# Binding an edge of cytokinin riboside 5'-monophosphate phosphoribohydrolase

The surface covered by the binder consisted of a β-strand, part of a helix and the loop between them, mixing hydrophobic and charged side chains. It belonged to cytokinin riboside 5'-monophosphate phosphoribohydrolase from Gammaproteobacteria.

Target sequence: MKTLAVFCGASLGHSAVYAEQANALADALFDNNITLIYGGATVGLMGILANRLLNQGGKVIGVIPQSLVEVDIAHERLTELHIVHSMAERKQLIASLAEGFLMLPGGAGSLDEFFEMVVSAQLGHHQKPCGLLNTAGYYDLLLQFLDHAVTEGFFNSRCRHGILVGQSPLALLDRFMHYQSSASPRWMKEPA

Starting minibinder, 63 residues: SRMIMKIYVPPLLSKAIQRFIRRLLRKGQRLDIRFFPQNEEDRRIIERFVKEVKSPNLKAKIF

The two are predicted to dock like this:
């Protein structure tokens, strides 16, 4: 694995543990020579993660829509920066550059980006790993909802259990690095 | 040695992107910028910008 996309918050949250785990992930990426691919902003957990990796000499690629350059939050020390026209182009380019997709704690933007990749995998458009870092149980309620959706028949059980979930950045990254896609496309429910 | 930031710019070179590039160059950042104009008007805007910047830290390629 050479590249990993990370989706995470534009804020720090209300606990030091979120930044601590972002730093631990950055250290694990550096130690394994993995390039970070992310949204290109300098704020929140995004900034913590990018800065920690860059300060060690690691490589960071940002993909930012030009509207966010206009509000002056683009990171100024990246290895590469791709300026795109829209959020849709941002998601498409991140999907093409990255060999895996990891969500850290964040809000609606992080969820939007992550579930774009989960749905794309379900539809067979890629066979790359998708996972989330459940720092201090931040995603417990989301996981409960997804399990409920499986029970009610609105979410495929194999797709749900294909999502990698962990609380240790290093252990979860190890699962990404050893991921082997053997799953068939699940975008179509087979007829009875 | 200093890291070279590679920047890929969309067809429209907005004033906001121009200001961002100038700010990086003022801070001493070395930039390798690839511009992707949609038409000849965009190309001329980019060519004028690159000429006006006159920075040894800027390496520009216009596709």
């Amino acid at each position: 694995m050479k590249t990993l996309a990370v989706f995470c918050g534009a804020s720090l949250g209300h606990s030091a543990v979120y930044a601590e785990q972002a730093n631990a992930l950055a250290d694990a990426l550096f130690d394994n020579n993995i390039t970070l691919i992310y949204g290109g902003a300098t704020v929140g957990l995004m900034g913590i993660l990018a800065n920690r990796l860059l300060n060690q000499g690691g490589k960071v690629i940002g993909v930012i829509p030009q509207s966010l350059v206009e509000v002056d939050i683009a990171h100024e020390r990246l290895t590469e920066l791709h300026i795109v026209h829209s959020m849709a182009e941002r998601k498409q380019l991140i999907a093409s550059l990255a060999e895996g997709f990891l969500m850290l704690p964040g809000g609606a933007g992080s969820l939007d980006e992550f579930f774009e990749m989960v749905v794309s995998a379900q539809l067979g458009h890629h066979q790359k790993p998708c996972g989330l870092l459940n720092t201090a149980g931040y995603y417990d309620l989301l996981l409960q909802f997804l399990d409920h959706a499986v029970t009610e028949g609105f979410f495929n059980s194999r797709c749900r259990h294909g999502i990698l979930v962990g609380q240790s950045p290093l252990a979860l990254l190890d699962r990404f690095m050893h991921y082997q896609s053997s799953a068939s496309p699940r975008w179509m429910k087979e007829p009875a | 040695s200093r890291m070279i930031m590679k920047i890929y710019v969309p067809p429209l070179l907005s004033k906001a992107i121009q200001r961002f590039i100038r700010r990086l160059l003022r801070k001493g950042q070395r930039l390798d910028i690839r511009f992707f104009p949609q038409n000849e008007e965009d190309r001329r805007i980019i060519e004028r910008f690159v000429k006006e910047v006159k920075s040894p830290n800027l390496k520009a390629k216009i596709f």

All structures and effects on binding below were a prediction model's estimates, presumably sensible but never measured.

The binder's first strand paired with the target's, Lys6 and Tyr8 forming backbone hydrogen bonds along target Thr79, Leu81 and Ile83. The following binder loop lay beside target His85. From the binder's first helix, Ile17 and Phe20 covered hydrophobic side chains, while Arg23 and Lys27 met the target's acidic loop.

## 1. p.Pro10Met and p.Arg23Tyr

With p.Pro10Met and p.Arg23Tyr, the design scored far below the start. Binder Pro10 had rested against target Ile83 and His85, whereas methionine found no lasting partner. In the helix, Tyr23 touched target Val71 and hydrogen-bonded to Glu76, but arginine's salt bridges to Asp72 and Glu76 were gone. The binder also shifted, and neither mutation could be blamed alone.

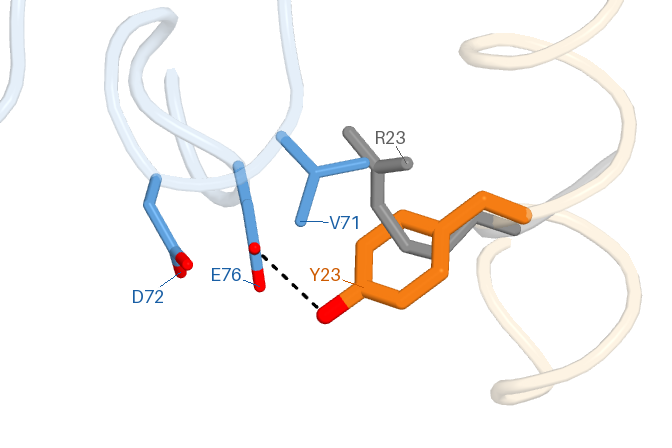
The p.Arg23Tyr site, with the old side chain in gray, the new one in orange, and target Val71, Asp72 and Glu76 in blue. These views use one predicted model apiece and draw its polar contacts as dashes; the discussion ignores those that don't recur across predictions.

## 2. p.Pro10Gln

Predicted binding was improved by p.Pro10Gln, which was carried forward. The binder loop exchanged proline's contacts with target Ile83 and His85 for a backbone hydrogen bond to Ile83. Proline has a constrained backbone and no amide hydrogen, so glutamine plausibly extended the strand pairing. Removing proline was no guarantee, since methionine had made no such bond in design 1.

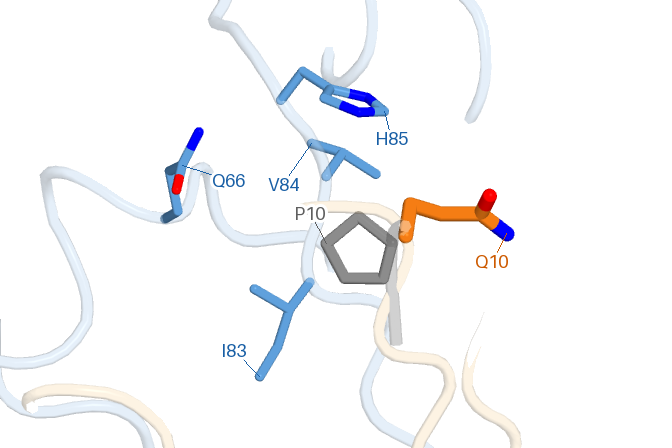
Binder p.Pro10Gln beside target Gln66, Ile83, Val84 and His85.

## 3. p.Pro11Val and p.Leu24Val

Adding p.Pro11Val and p.Leu24Val gave a design that outperformed design 2 in silico and became the best design so far. Binder Val11 lay against target Gln66, Ile83, Val84 and His85, as proline had, and helix residue 24 still touched target Glu76. Elsewhere, binder Met5 gained contact with target Arg77, and binder Phe20 with target Glu76. The binder may have settled more snugly, but the mutations' separate contributions were unresolved.

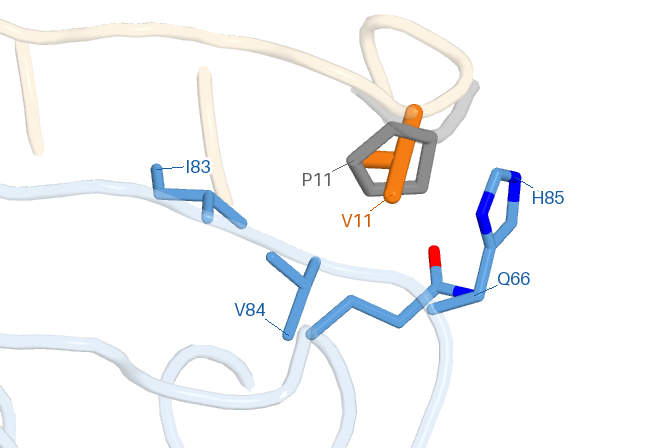
Binder p.Pro11Val among target Gln66, Ile83, Val84 and His85.

## 4. p.Val11Glu and p.Lys27Glu

Together, p.Val11Glu and p.Lys27Glu greatly reduced predicted binding relative to design 3. Binder Glu11 hydrogen-bonded to target His85 but lost valine's other contacts. At binder position 27, a salt bridge with target Glu76 gave way to two neighboring negative charges. Both lost packing and repulsion could have contributed.

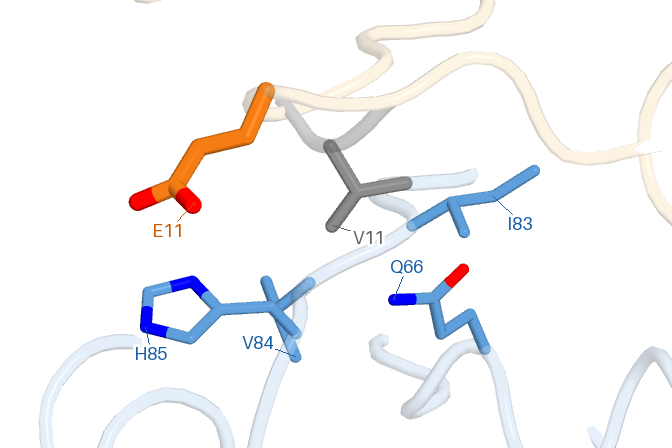
Binder p.Val11Glu with target Gln66, Ile83, Val84 and His85.

## 5. p.Met5Ile and p.Gln10Met

The combination of p.Met5Ile and p.Gln10Met left predicted binding essentially unchanged and was not kept. Binder Met5 had reached from its strand across target Glu76, Arg77, Leu78 and Leu81; in a shifted pose, isoleucine met Ile83 instead. Binder Met10 traded the backbone bond to target Ile83 for a bond and packing with His85. New contacts perhaps offset those lost.

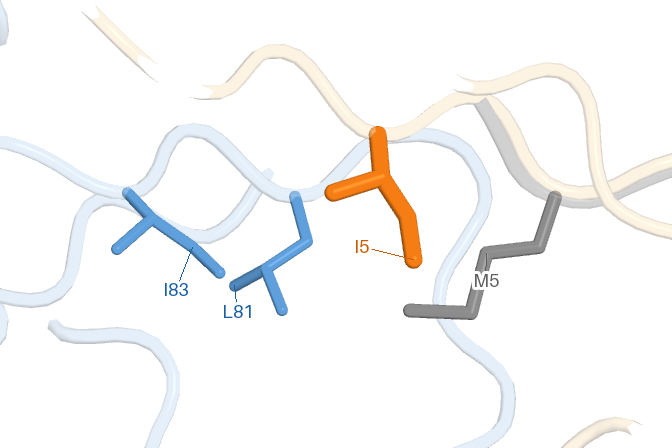
Binder p.Met5Ile near target Leu81 and Ile83, with the old binder laid onto the new pose.

## 6. p.Met5Ile

On its own, p.Met5Ile scored below the best design so far. Of methionine's target partners, only Arg77 remained. The shorter, β-branched isoleucine apparently could not spread across the target loop as flexible methionine did.

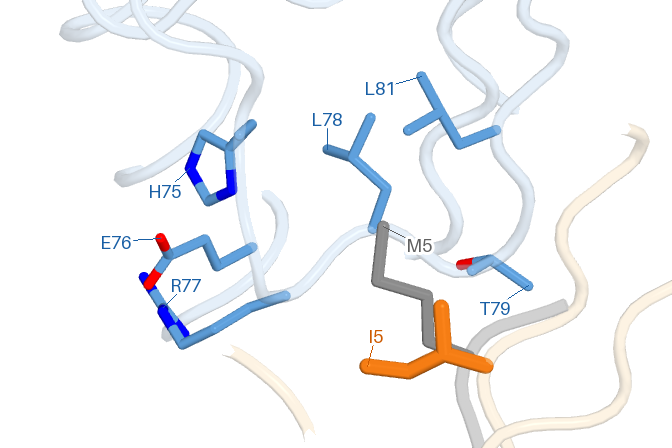
Binder p.Met5Ile facing target His75 through Thr79 and Leu81.

## 7. p.Ile17Val

The p.Ile17Val design underperformed design 3 in silico. This binder helix position still touched target Ile83, so its contacts did not readily explain the result. Losing a methylene group may have loosened the fit, and binder Arg23 also lost its salt bridge to target Asp72, although other polar contacts formed.

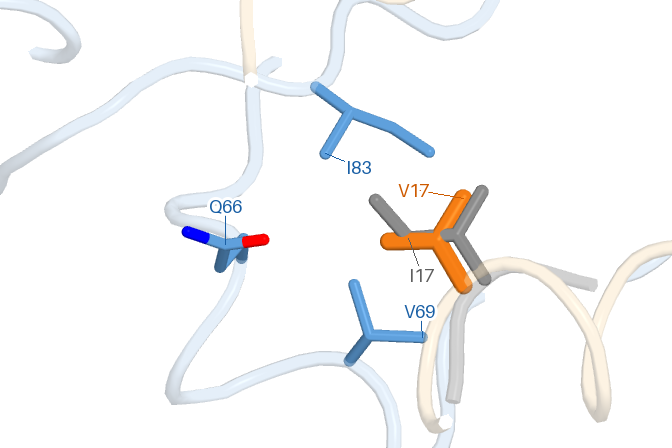
Binder p.Ile17Val beside target Gln66, Val69 and Ile83.

## 8. p.Gln29Arg

With p.Gln29Arg, the design scored about level with design 3, which stayed in place. Binder loop residue Gln29 had only grazed target Glu76 and Arg77. Arginine leaned against target Arg77 but brought positive charges together, so packing and repulsion may have cancelled.

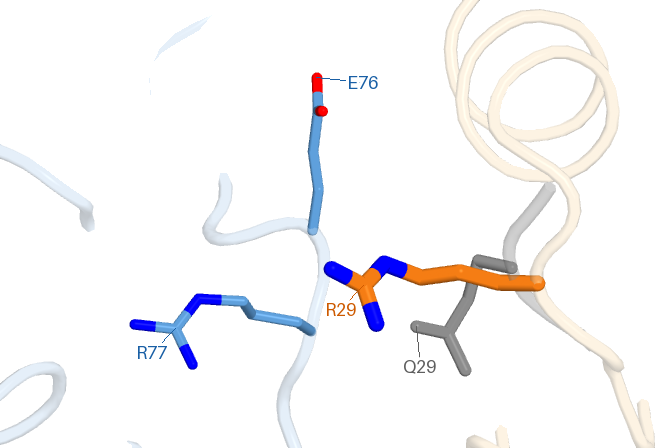
Binder p.Gln29Arg near target Glu76 and Arg77.

## 9. p.Met5Asn

Predicted binding was reduced by p.Met5Asn. Where binder Met5 had lain across the target loop, the short, polar asparagine merely brushed Glu76 through Thr79. As with isoleucine alone, this suggested that the position needed a long nonpolar side chain.

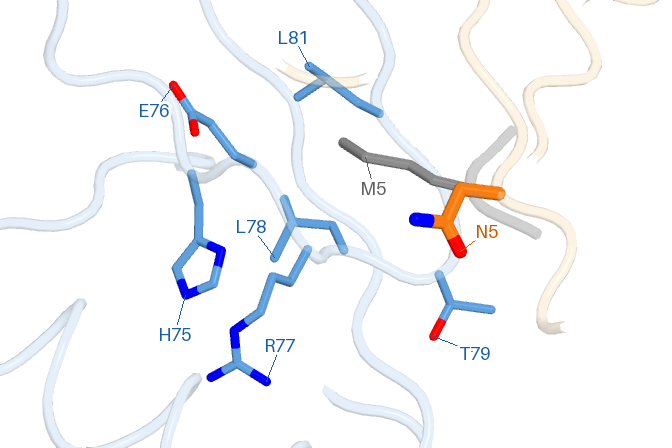
Binder p.Met5Asn opposite target His75 through Thr79 and Leu81.

## 10. p.Val11His

The design carrying p.Val11His scored below the best design so far. Histidine kept contact with target His85 but gave up Gln66, Ile83 and Val84, much as glutamate had. Compact valine probably fitted this corner better than a larger side chain could.

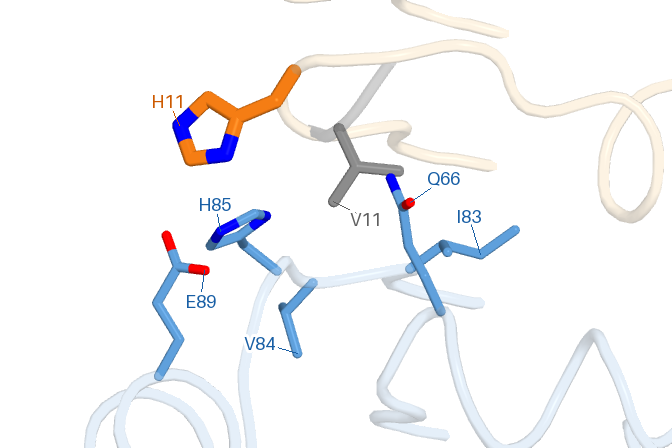
Binder p.Val11His with target Gln66, Ile83, Val84, His85 and Glu89.

## 11. p.Tyr8Ser and p.Arg23Lys

Combining p.Tyr8Ser with p.Arg23Lys made the design underperform design 3 by a wide margin in silico. Binder Tyr8 had covered target Glu80 and His82 while its backbone bonded to Leu81 and Ile83. Serine held none of these contacts, and the binder moved. Binder Lys23 preserved the salt bridges to target Asp72 and Glu76, making tyrosine's loss the likelier cause, though it was not tested alone.

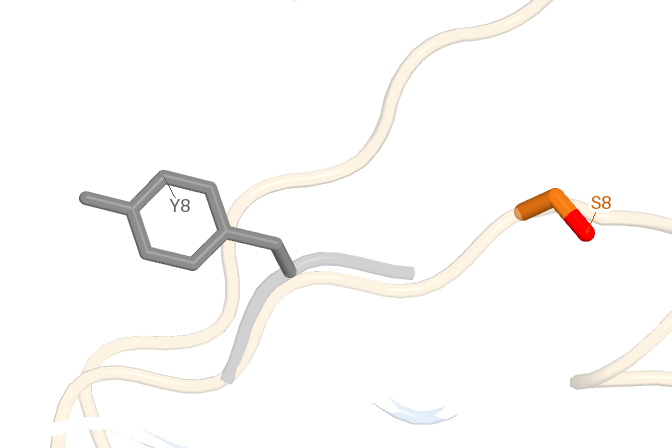
Binder p.Tyr8Ser, with the old binder laid onto the new pose and no target residue near enough to draw.

## 12. p.Met3Glu and p.Ile17Val

Predicted binding was about the same after p.Met3Glu and p.Ile17Val, and neither was kept. Binder loop position 3 had no stable target contact before or after, while Val17 only skimmed target Val69 and Ile83. The contacts did not explain why this pair held level when p.Ile17Val alone had fallen behind.

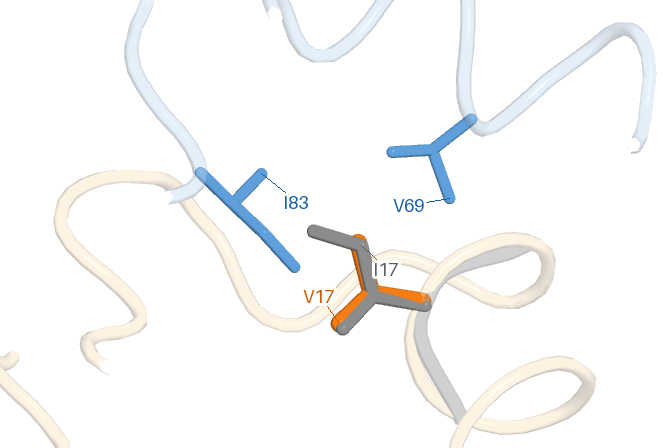
Binder p.Ile17Val next to target Val69 and Ile83.

## 13. p.Ile17Arg

The p.Ile17Arg design scored far below design 3. Arginine touched target Val69, hydrogen-bonded to Gln66 and formed a salt bridge with Glu70, but left Ile83. Binder Phe20 also lost target His75. The new polar contacts apparently could not repay the cost of placing a charge at a hydrophobic site.

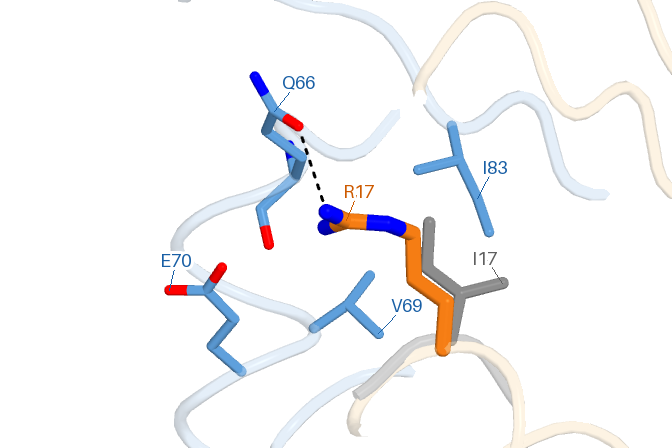
Binder p.Ile17Arg among target Gln66, Val69, Glu70 and Ile83.

## 14. p.Val11Phe and p.Ile17Leu

With p.Val11Phe and p.Ile17Leu, predicted binding was reduced. Binder Phe11 retained only target His85, whereas binder Leu17 kept target Ile83 and added Val69. Phenylalanine repeated the contact losses of glutamate and histidine, suggesting that size mattered at position 11, although a cost from leucine could not be excluded.

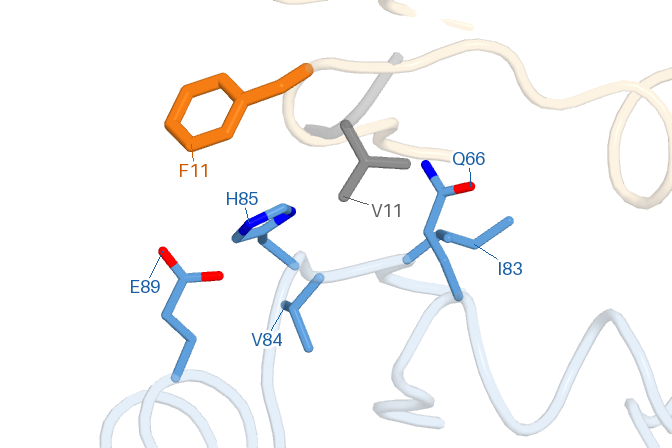
Binder p.Val11Phe beside target Gln66, Ile83, Val84, His85 and Glu89.

## 15. p.Met3Tyr and p.Gln38Thr

The design with p.Met3Tyr and p.Gln38Thr roughly matched the best design so far in silico and was not kept. Binder Gln38 had been at the fringe of target His85, and neither Met3 nor the new residues engaged the target consistently. Both loop positions seemed peripheral.

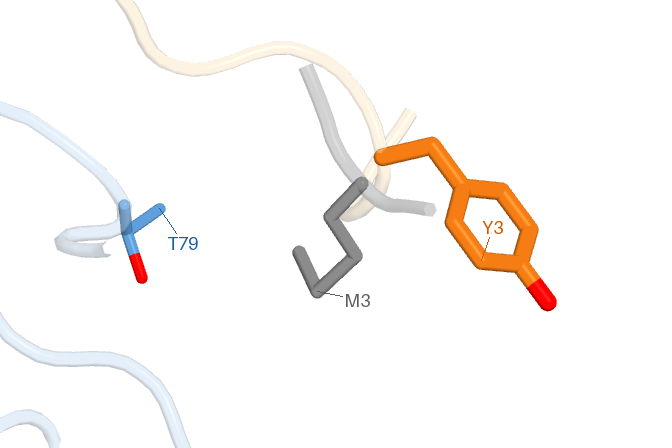
Binder p.Met3Tyr with target Thr79.

## What the predictions favored

Design 3 was the overall best. Carrying p.Pro10Gln, p.Pro11Val and p.Leu24Val, it scored far above the start and had a confidently predicted interface.

Final sequence: SRMIMKIYVQVLLSKAIQRFIRRVLRKGQRLDIRFFPQNEEDRRIIERFVKEVKSPNLKAKIF

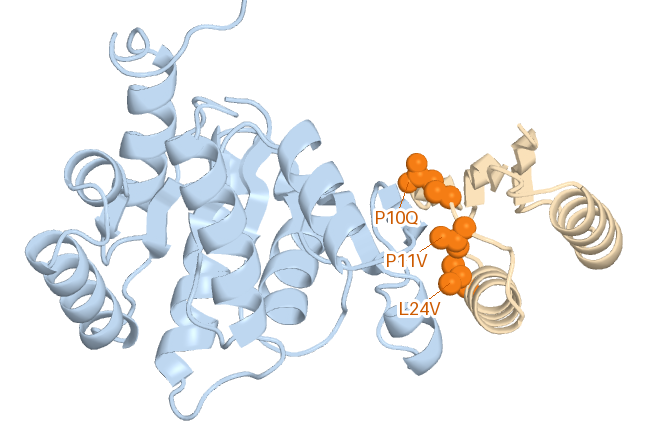
The final complex, with the target pale blue, the binder pale orange and side chains differing from the start as orange spheres.

The predictions favored a binder strand paired along target Thr79 to Ile83 through the backbones of Lys6, Tyr8 and Gln10. Around it, they favored long, flexible methionine at binder position 5, probably an aromatic ring at 8, and compact valine at 11. In the binder helix, the preferred arrangement placed Ile17 on target Ile83, Phe20 over target Val69 and Leu81, and Val24 against target Glu76, with positive charges at 23 and 27 facing the target's acidic loop.

The changes to avoid were shorter side chains at binder position 5, larger ones at 11, and arginine or, less consistently, valine at 17. Paired mutations also cautioned against serine at 8 and against removing the positive charges near target Asp72 and Glu76.